# A nanobody against bacterial cyclopentanol dehydrogenase

The target is a bacterial cyclopentanol dehydrogenase, with this sequence: MLGGAIVNISSIAGLVGHKLSNETYAASKGAVTLLTKSVAVRYAQDQVRCNSIHPCTVDTPMMRELFQDPERQRERLGEVPLGRVATARDVANAALFLASDEASFITGVGLPVDGADGVLK

The starting nanobody, numbered sequentially like the target rather than by an antibody scheme: EVQLVESGGGLVQAGGSLRLSCAASGSDSEILVMGWYRQAPGKQRVVVASILDTGRAAYSNSVKGRFTISRDNAKNTVYLQMNSLKPEDTAVYYCWLLDDDLGFYWGQGTQVTVSS

Co-folded model of the target and the binder:
Amino acid sequence: MLGGAIVNISSIAGLVGHKLSNETYAASKGAVTLLTKSVAVRYAQDQVRCNSIHPCTVDTPMMRELFQDPERQRERLGEVPLGRVATARDVANAALFLASDEASFITGVGLPVDGADGVLK
Amino acid sequence: EVQLVESGGGLVQAGGSLRLSCAASGSDSEILVMGWYRQAPGKQRVVVASILDTGRAAYSNSVKGRFTISRDNAKNTVYLQMNSLKPEDTAVYYCWLLDDDLGFYWGQGTQVTVSS
Repeated sequence: MLGGAIVNISSIAGLVGHKLSNETYAASKGAVTLLTKSVAVRYAQDQVRCNSIHPCTVDTPMMRELFQDPERQRERLGEVPLGRVATARDVANAALFLASDEASFITGVGLPVDGADGVLK
Repeated sequence: EVQLVESGGGLVQAGGSLRLSCAASGSDSEILVMGWYRQAPGKQRVVVASILDTGRAAYSNSVKGRFTISRDNAKNTVYLQMNSLKPEDTAVYYCWLLDDDLGFYWGQGTQVTVSS
């Protein structure tokens, strides 16, 4: 009779190698990926689903400051085939979906929210 | 500093109702998602219900049809109307929010205890 959803926010660095990320960051985000799968299997009998979200670069105040440098902007946008970085709303929409019963048979997955950034790696 | 203050928890008999409230303050960023998760003793924290600033809501299967989430964007406040309560709903309920800087915050929690 228990149930629920767990949504972990990671990054694309936790799914694939990422040339702009250091190995320590990638290892910590990779741990979230494996933890997600472990929790999904361990708590399935309690009807608990567990998934992770892996955004590419997200448009935040820090990233807007970085994007005042055209070279850094070009570098970050060149990584994303859809031609823009993710927004917090892109992440929020994905999180809401994974938490909803529309995702009732989805567990143990890492969902890229990355405009196909991870596919080119 | 973002602060979240929950209220409305307590002891109730099975079949009863409670209404939780949570007010957010101190945020300079737009609040995109508000919601509730719960944690029973010895169990994982799980999302119960979530609601976007647009009013779109999501529920776990265990509460769908019994719980209703709503929010007042002007007051940065989220509510959880909990009907047809079961002993299995006994947990600490935490409100949380996600803002447009991907800031994630949660409160100290409020205890809900459902007796048979």

Every structure and binding outcome here comes from computation, with no experimental measurement behind it.

## The nanobody's CDR loops

What happens when the starting nanobody, our first template, takes L32G/Y59F/D99S, one mutation in each CDR? Binding is predicted to suffer badly, and the variant finds no reliable position on the target. In the template, binder L32 rests against A88, R89 and A92 of a target helix, a contact that glycine has no side chain to make. Binder Y59 hydrogen-bonds to target D101 through its backbone, and D99 only grazes target A88. Losing the leucine is a plausible cause, though it is not isolated here.

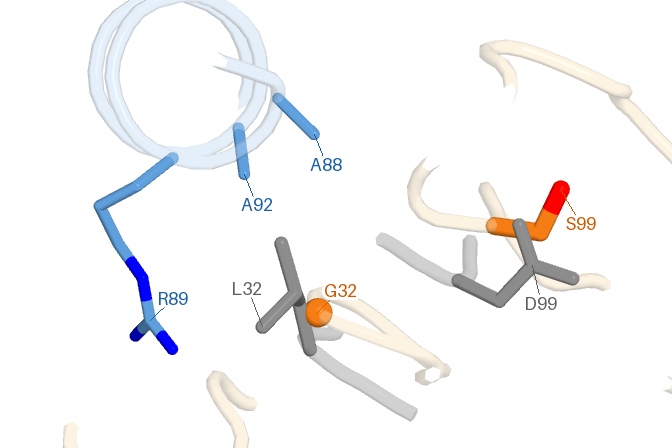
L32G and D99S near target A88, R89 and A92, with old side chains in gray, new ones in orange and target residues in blue. These views use one predicted model apiece and draw its polar contacts as dashes; the text goes by what most predictions agree on, which may be fewer bonds.

How does the binder fare with three smaller side chains, E30S/R56G/D101S? This too is predicted to impair binding severely, leaving the complex uncertain. Binder E30 only brushes target R89, but R56 lies against target L96 and binder D101 against target P61. Arginine's long stem can serve as a nonpolar surface, so glycine may leave L96 less covered.

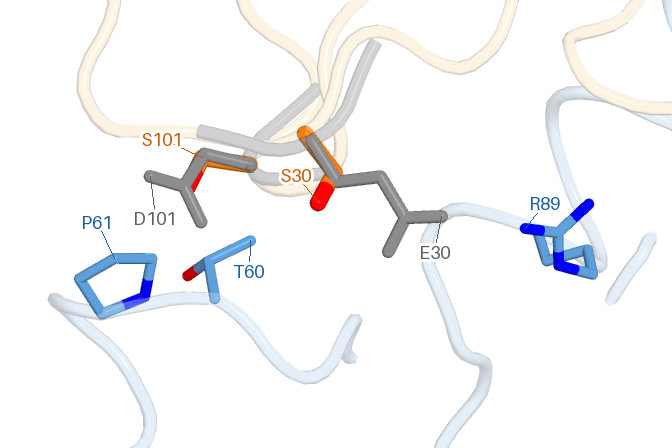
D101S and E30S with target T60, P61 and R89.

Can CDR2 take a proline, L52P? The prediction is a steep loss of binding. Binder L52 normally meets target L96, leucine against leucine, and after the mutation the two proteins have no dependable arrangement. Proline has less reach and restricts the backbone, either of which could disturb the fit.

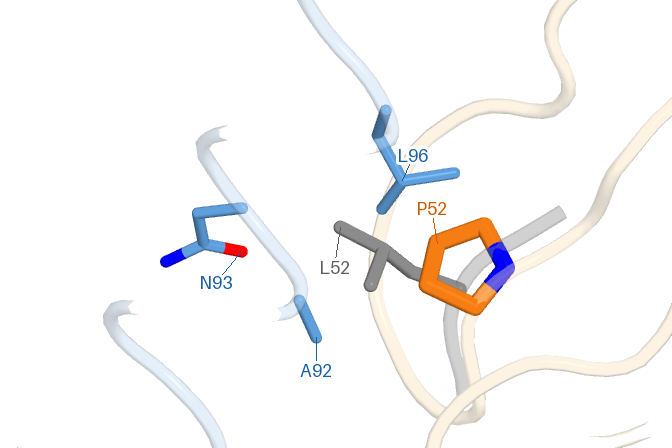
L52P beside target A92, N93 and L96.

What about the larger side chains of L52R/D53Y/D101E? Predicted binding again falls far below the template's, with no trustworthy placement. Arginine puts a charge where binder L52 meets hydrophobic target L96, and tyrosine cannot reproduce the salt bridge from binder D53 to target R89. Glutamate lengthens the acid beside target P61. Any of these could contribute.

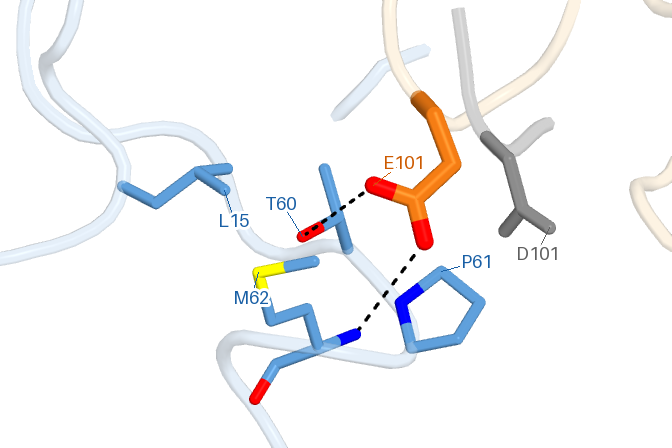
D101E with target L15, T60, P61 and M62.

## CDR1 and its CDR2 neighbors

Does L32F suit CDR1? On its own, it is predicted to impair binding greatly. The leucine fits against target A88, R89 and A92, whereas the phenylalanine variant cannot be placed with confidence. Both residues are hydrophobic, which suggests that shape matters: a flat, rigid ring may settle less easily against this part of the helix.

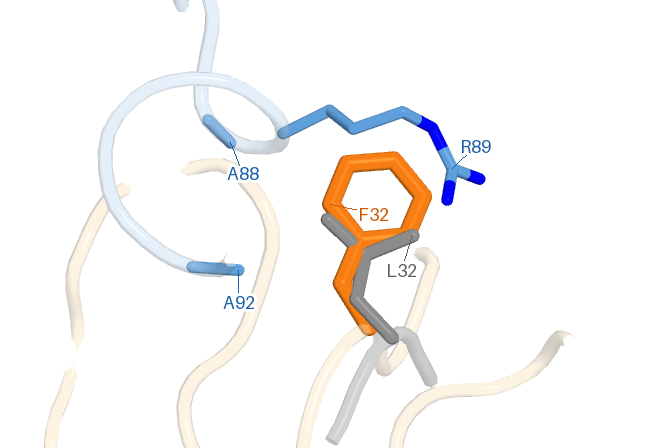
L32F next to target A88, R89 and A92.

And one position along, what does V33L do? It is predicted to improve binding, and this variant becomes the template. Valine touches target A92, while the longer leucine keeps that contact and reaches target L96 on the next helical turn. Binder S62, in the framework, also gains a contact with target L2. The extra carbon probably helps cover the helix's nonpolar face.

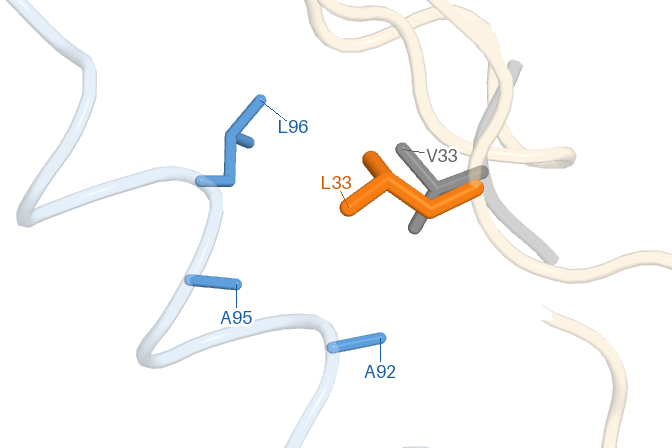
V33L alongside target A92, A95 and L96.

How does the new template respond to L32W/L52Q/D53S? Predicted binding drops sharply, and no convincing complex emerges. Tryptophan brings a much bulkier ring to target A88, R89 and A92, glutamine offers a polar amide to target L96, and serine lacks the charge to pair with target R89. With all of these helix contacts altered together, the blame cannot be divided.

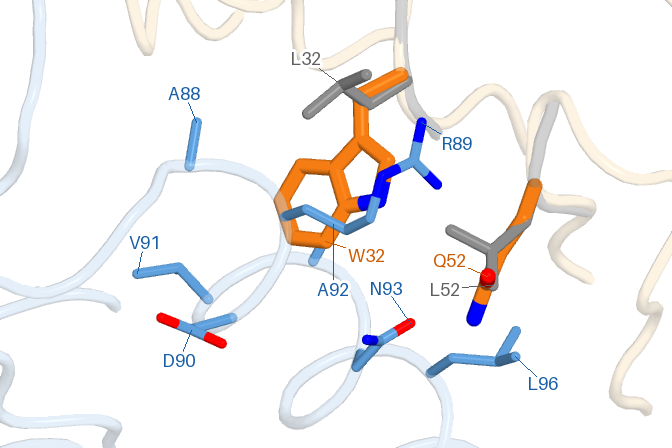
L32W and L52Q, with the variant laid onto the earlier design's pose, near target residues A88 through N93 and L96.

What comes of S50R/D53L/D101Y? The combination is predicted to be very damaging, and its position on the target is unresolved. Binder S50 sits at the fringe of target L96 and A99, a nonpolar patch that probably offers little to arginine's charge. D53L gives up the salt bridge to target R89, and D101Y puts a large ring where the binder's aspartate meets target P61.

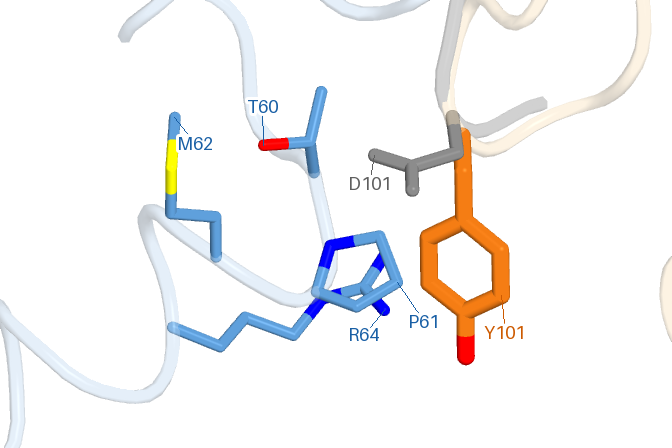
D101Y, with the variant laid onto the earlier design's pose, near target T60, P61, M62 and R64.

Does a proline in CDR1, E30P, make a difference? Predicted binding is essentially unchanged, so the template stays. Binder E30 makes only glancing contact with target R89, and proline has no consistent contact at all. Although glutamate and arginine carry opposite charges, this pairing seems too peripheral to matter much.

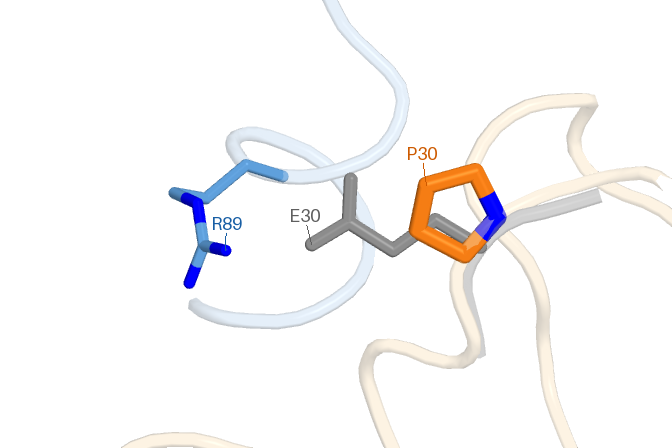
E30P near target R89.

## The CDR2 side of the interface

What if a CDR2 alanine grows, as in A58I? The mutation is predicted to impair binding. Alanine touches target L96 and S100, and isoleucine adds target A99. Elsewhere, however, binder L33 loses target L96, S62 loses target L2, and Y59 loses its backbone hydrogen bond to target D101. The branched side chain may be nudging the proteins apart, so a local gain comes at a wider cost.

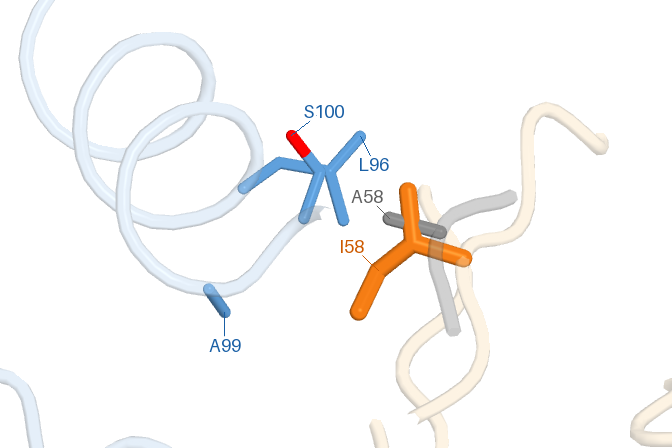
A58I against target L96, A99 and S100.

How about trimming three side chains with L33A/Y59S/L98A? The predicted loss of binding is large. Binder L33 had covered target A92 and L96, and binder L98 had met target I9 and A92, but neither alanine holds a lasting contact. S59 merely skims target D101, where the tyrosine's backbone had made a hydrogen bond. Stripping hydrophobic cover from around A92 is a likely contributor.

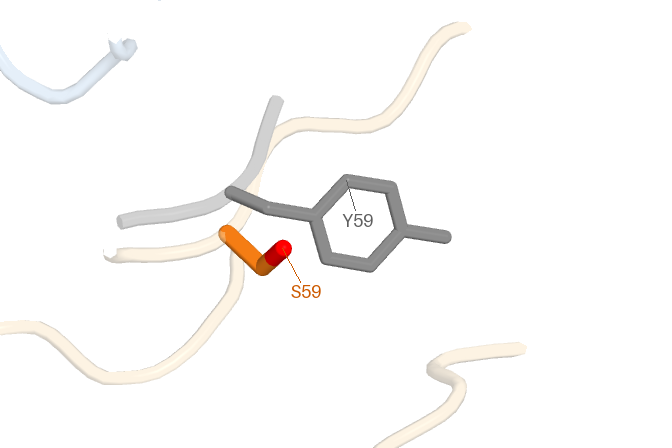
Y59S, with no target residue close enough to be drawn.

Where does L32Q/L52F/D100N leave the design? It is far behind the template in predicted binding, without a well-defined complex. Glutamine makes the binder's contact with target A88, R89 and A92 more polar, while phenylalanine changes the shape presented to target L96. Binder D100 has only a faint contact with target D59 and A88, so the leucine replacements are the more natural suspects.

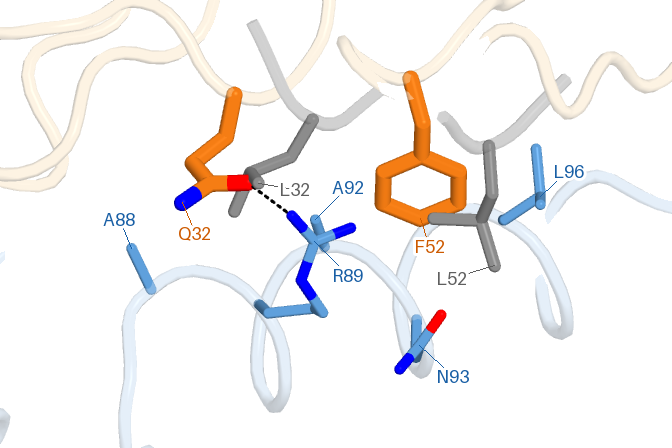
L52F and L32Q with target A88, R89, A92, N93 and L96.

Can the all-hydrophobic replacements L33F/L52I/D101L work together? They are predicted to weaken binding drastically, and the binder's placement becomes unclear. Binder L33 and L52 both meet target L96, so a ring at one and a branch close to the backbone at the other may crowd that spot. D101L also removes the acid beside target P61. The template is unchanged.

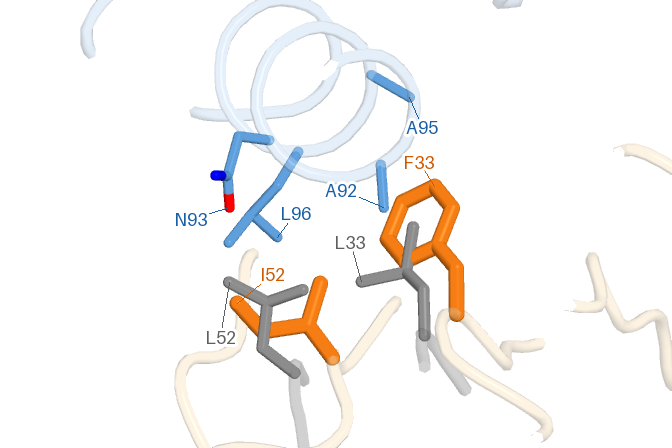
L33F and L52I near target A92, N93, A95 and L96.

## Around the target's helix and the CDR3 site

What does phenylalanine 32 do in the company of two isoleucines, L32F/L33I/D53I? This variant is predicted to impair binding, though less severely than L32F did in the starting design. Binder F32 keeps target A88 and R89 but misses A92, I33 retains target A92 and L96, and I53 only grazes target R89 in place of the salt bridge.

Binder L52 gains target A92 and D100 gains target P61, while L98 loses target A92 and Y59 loses its backbone hydrogen bond. The model can therefore accommodate a ring at 32 in some settings, although the contacts do not explain why it does so here.

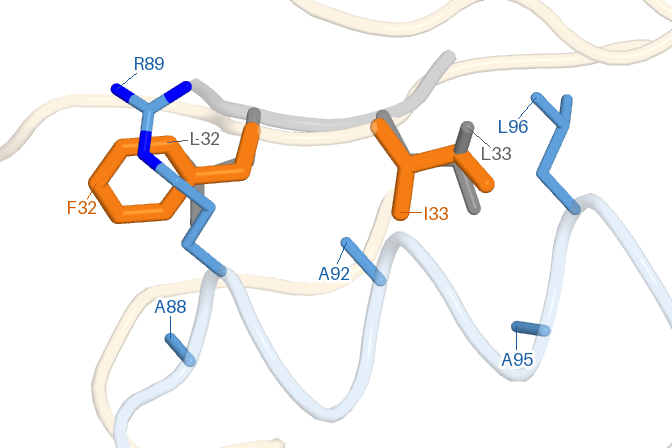
L32F and L33I beside target A88, R89, A92, A95 and L96.

How much does shifting the charges with E30K/R56I/D101S matter? Predicted binding stays about level, and the template is kept. Binder K30 sits near the like charge of target R89, I56 takes over the contact with target L96, and S101 still touches target P61. This suggests that position 56 needs nonpolar surface more than charge. It also makes D101S a less likely cause of the loss with E30S/R56G/D101S, though the template has since changed.

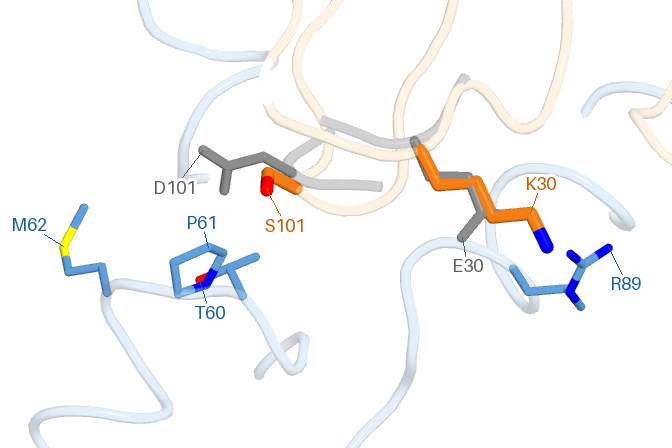
D101S and E30K with target T60, P61, M62 and R89.

What is the effect of L32F/D53Q/R56L? A major decline in binding is predicted, with no settled position for the binder. Leucine at 56 could in principle cover target L96 as isoleucine does. More suspicion falls on the ring facing target A88, R89 and A92, and on the neutral glutamine, which cannot form a salt bridge with target R89.

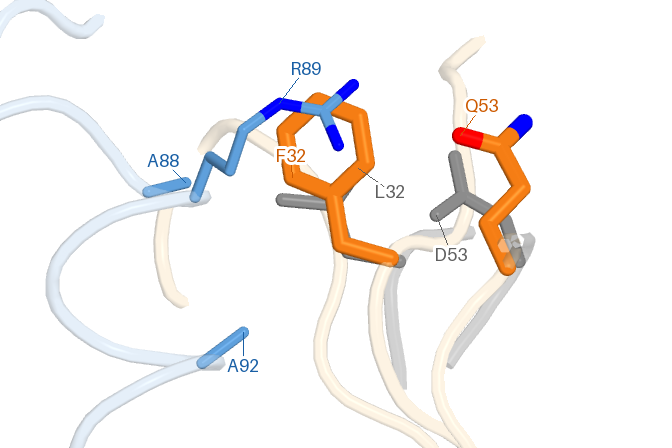
L32F and D53Q near target A88, R89 and A92.

What happens with S50F/A57T/D100R, spread across CDR2 and CDR3? The trio is predicted to improve binding and becomes the template. Where binder S50 scarcely reached target L96 and A99, phenylalanine lies against both and against A95. Binder T57 stays at the margin of target L96, like the alanine before it. R100 trades a faint contact with target D59 and A88 for a spot near the like charge of target R89.

Elsewhere, binder A58 gains target A99, L98 gains target V91, and binder D101 forms a salt bridge with target R64. Binder L33 loses target L96, and Y59's backbone hydrogen bond disappears. A ring filling a sparsely covered hydrophobic patch is an appealing explanation, but no variant tests S50F alone.

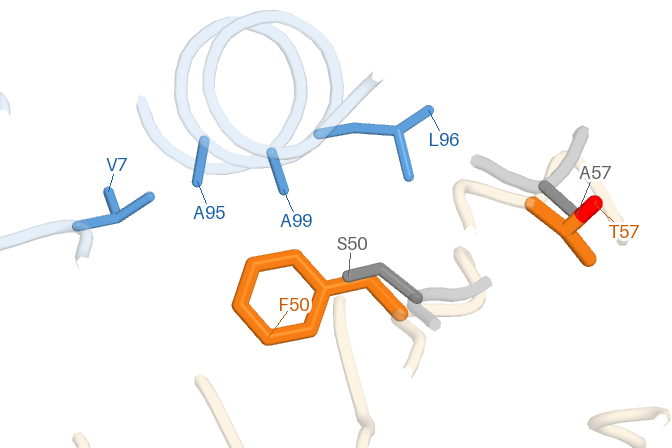
S50F and A57T with target V7, A95, L96 and A99.

Next, how does this template take E30P/Y59L/L102F? Predicted binding improves, and all three mutations carry forward. Binder F102 keeps the leucine's contacts with target V58, A88 and V91 and extends to target I9 and T60, a largely nonpolar hollow that should suit a ring. P30 has no persistent contact, L59 only skirts target D101, and binder R100 no longer sits close to target R89. E30P made little difference alone on an earlier template, so L102F is a likely, though unproven, source of the gain.

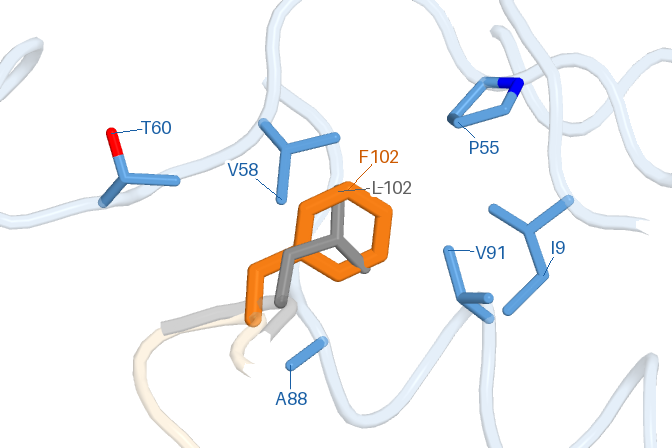
L102F among target I9, P55, V58, T60, A88 and V91.

What follows from F50S/D101S/F102L, which restores two starting residues and replaces an acid? It is predicted to impair binding heavily, so the template stands. Binder S50 loses target A95 and hardly reaches L96 and A99, L102 gives up target I9 and T60, and S101 loses the salt bridge to target R64 and most of its contact with P61.

Binder L32 regains target A92, but binder A58, L98 and F104 lose target A99, V91 and I9, respectively. The result fits a role for the two rings, though it cannot separate them from each other or from the salt bridge.

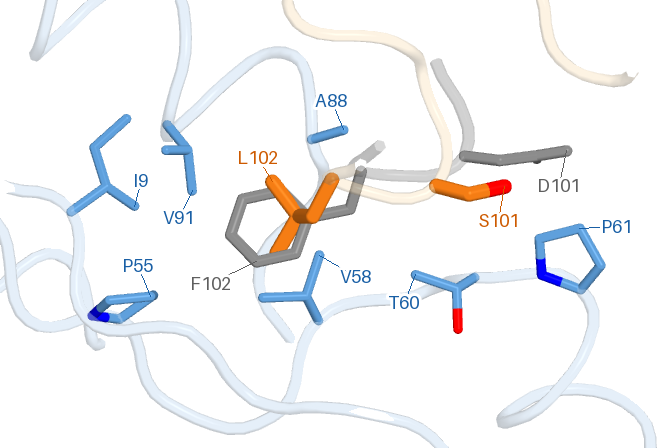
F102L and D101S with target I9, P55, V58, T60, P61, A88 and V91.

## What this target wants from a binder

The best design carries E30P/V33L/S50F/A57T/Y59L/D100R/L102F. It is predicted to bind far better than the starting nanobody, and its interface is modelled with confidence.

Its sequence is: EVQLVESGGGLVQAGGSLRLSCAASGSDSPILLMGWYRQAPGKQRVVVAFILDTGRTALSNSVKGRFTISRDNAKNTVYLQMNSLKPEDTAVYYCWLLDRDFGFYWGQGTQVTVSS

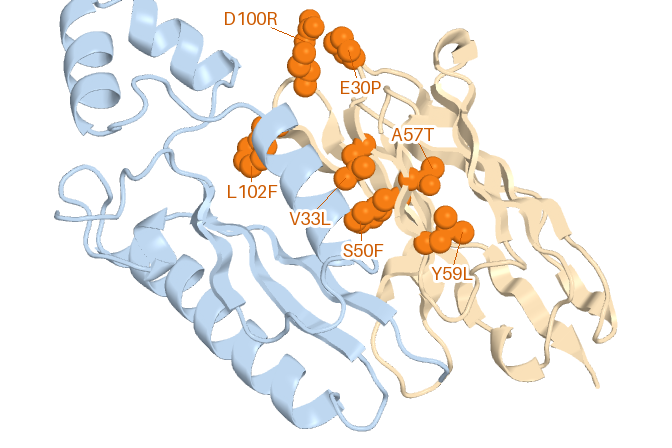
The whole final complex, with the target in pale blue, the binder in pale orange and side chains that differ from the start as orange spheres.

The predictions favor close hydrophobic cover along the target helix from A88 to A99. That means leucines at binder positions 32, 33, 52 and 98, phenylalanine at 50, a small alanine at 58, and a side chain with a nonpolar stretch at 56. They also favor phenylalanine at binder 102, reaching target I9, V58, T60 and V91, with binder W96 and F104 joining it at I9. The support for both new rings comes from combined mutations.

Around this core, the favored design has salt bridges from binder D53 to target R89, binder D101 to target R64, and binder K64 to target D101. Its framework contributes too: binder V47 pairs backbones with target A5, V46 meets target G4, I6 and V48, and Q44 hydrogen-bonds to target Y43. These framework positions were never varied, so their weight is unknown.

The predictions argue against shrinking the core leucines or enlarging binder A58 to isoleucine. Every variant that replaces binder L32, L52 or D53 fares worse, although D53 is never changed alone. Binder position 30 looks tolerant, and Y59's backbone hydrogen bond appears dispensable. Added bulk is favored where it covers bare nonpolar surface, and is best avoided where the existing side chain already fits.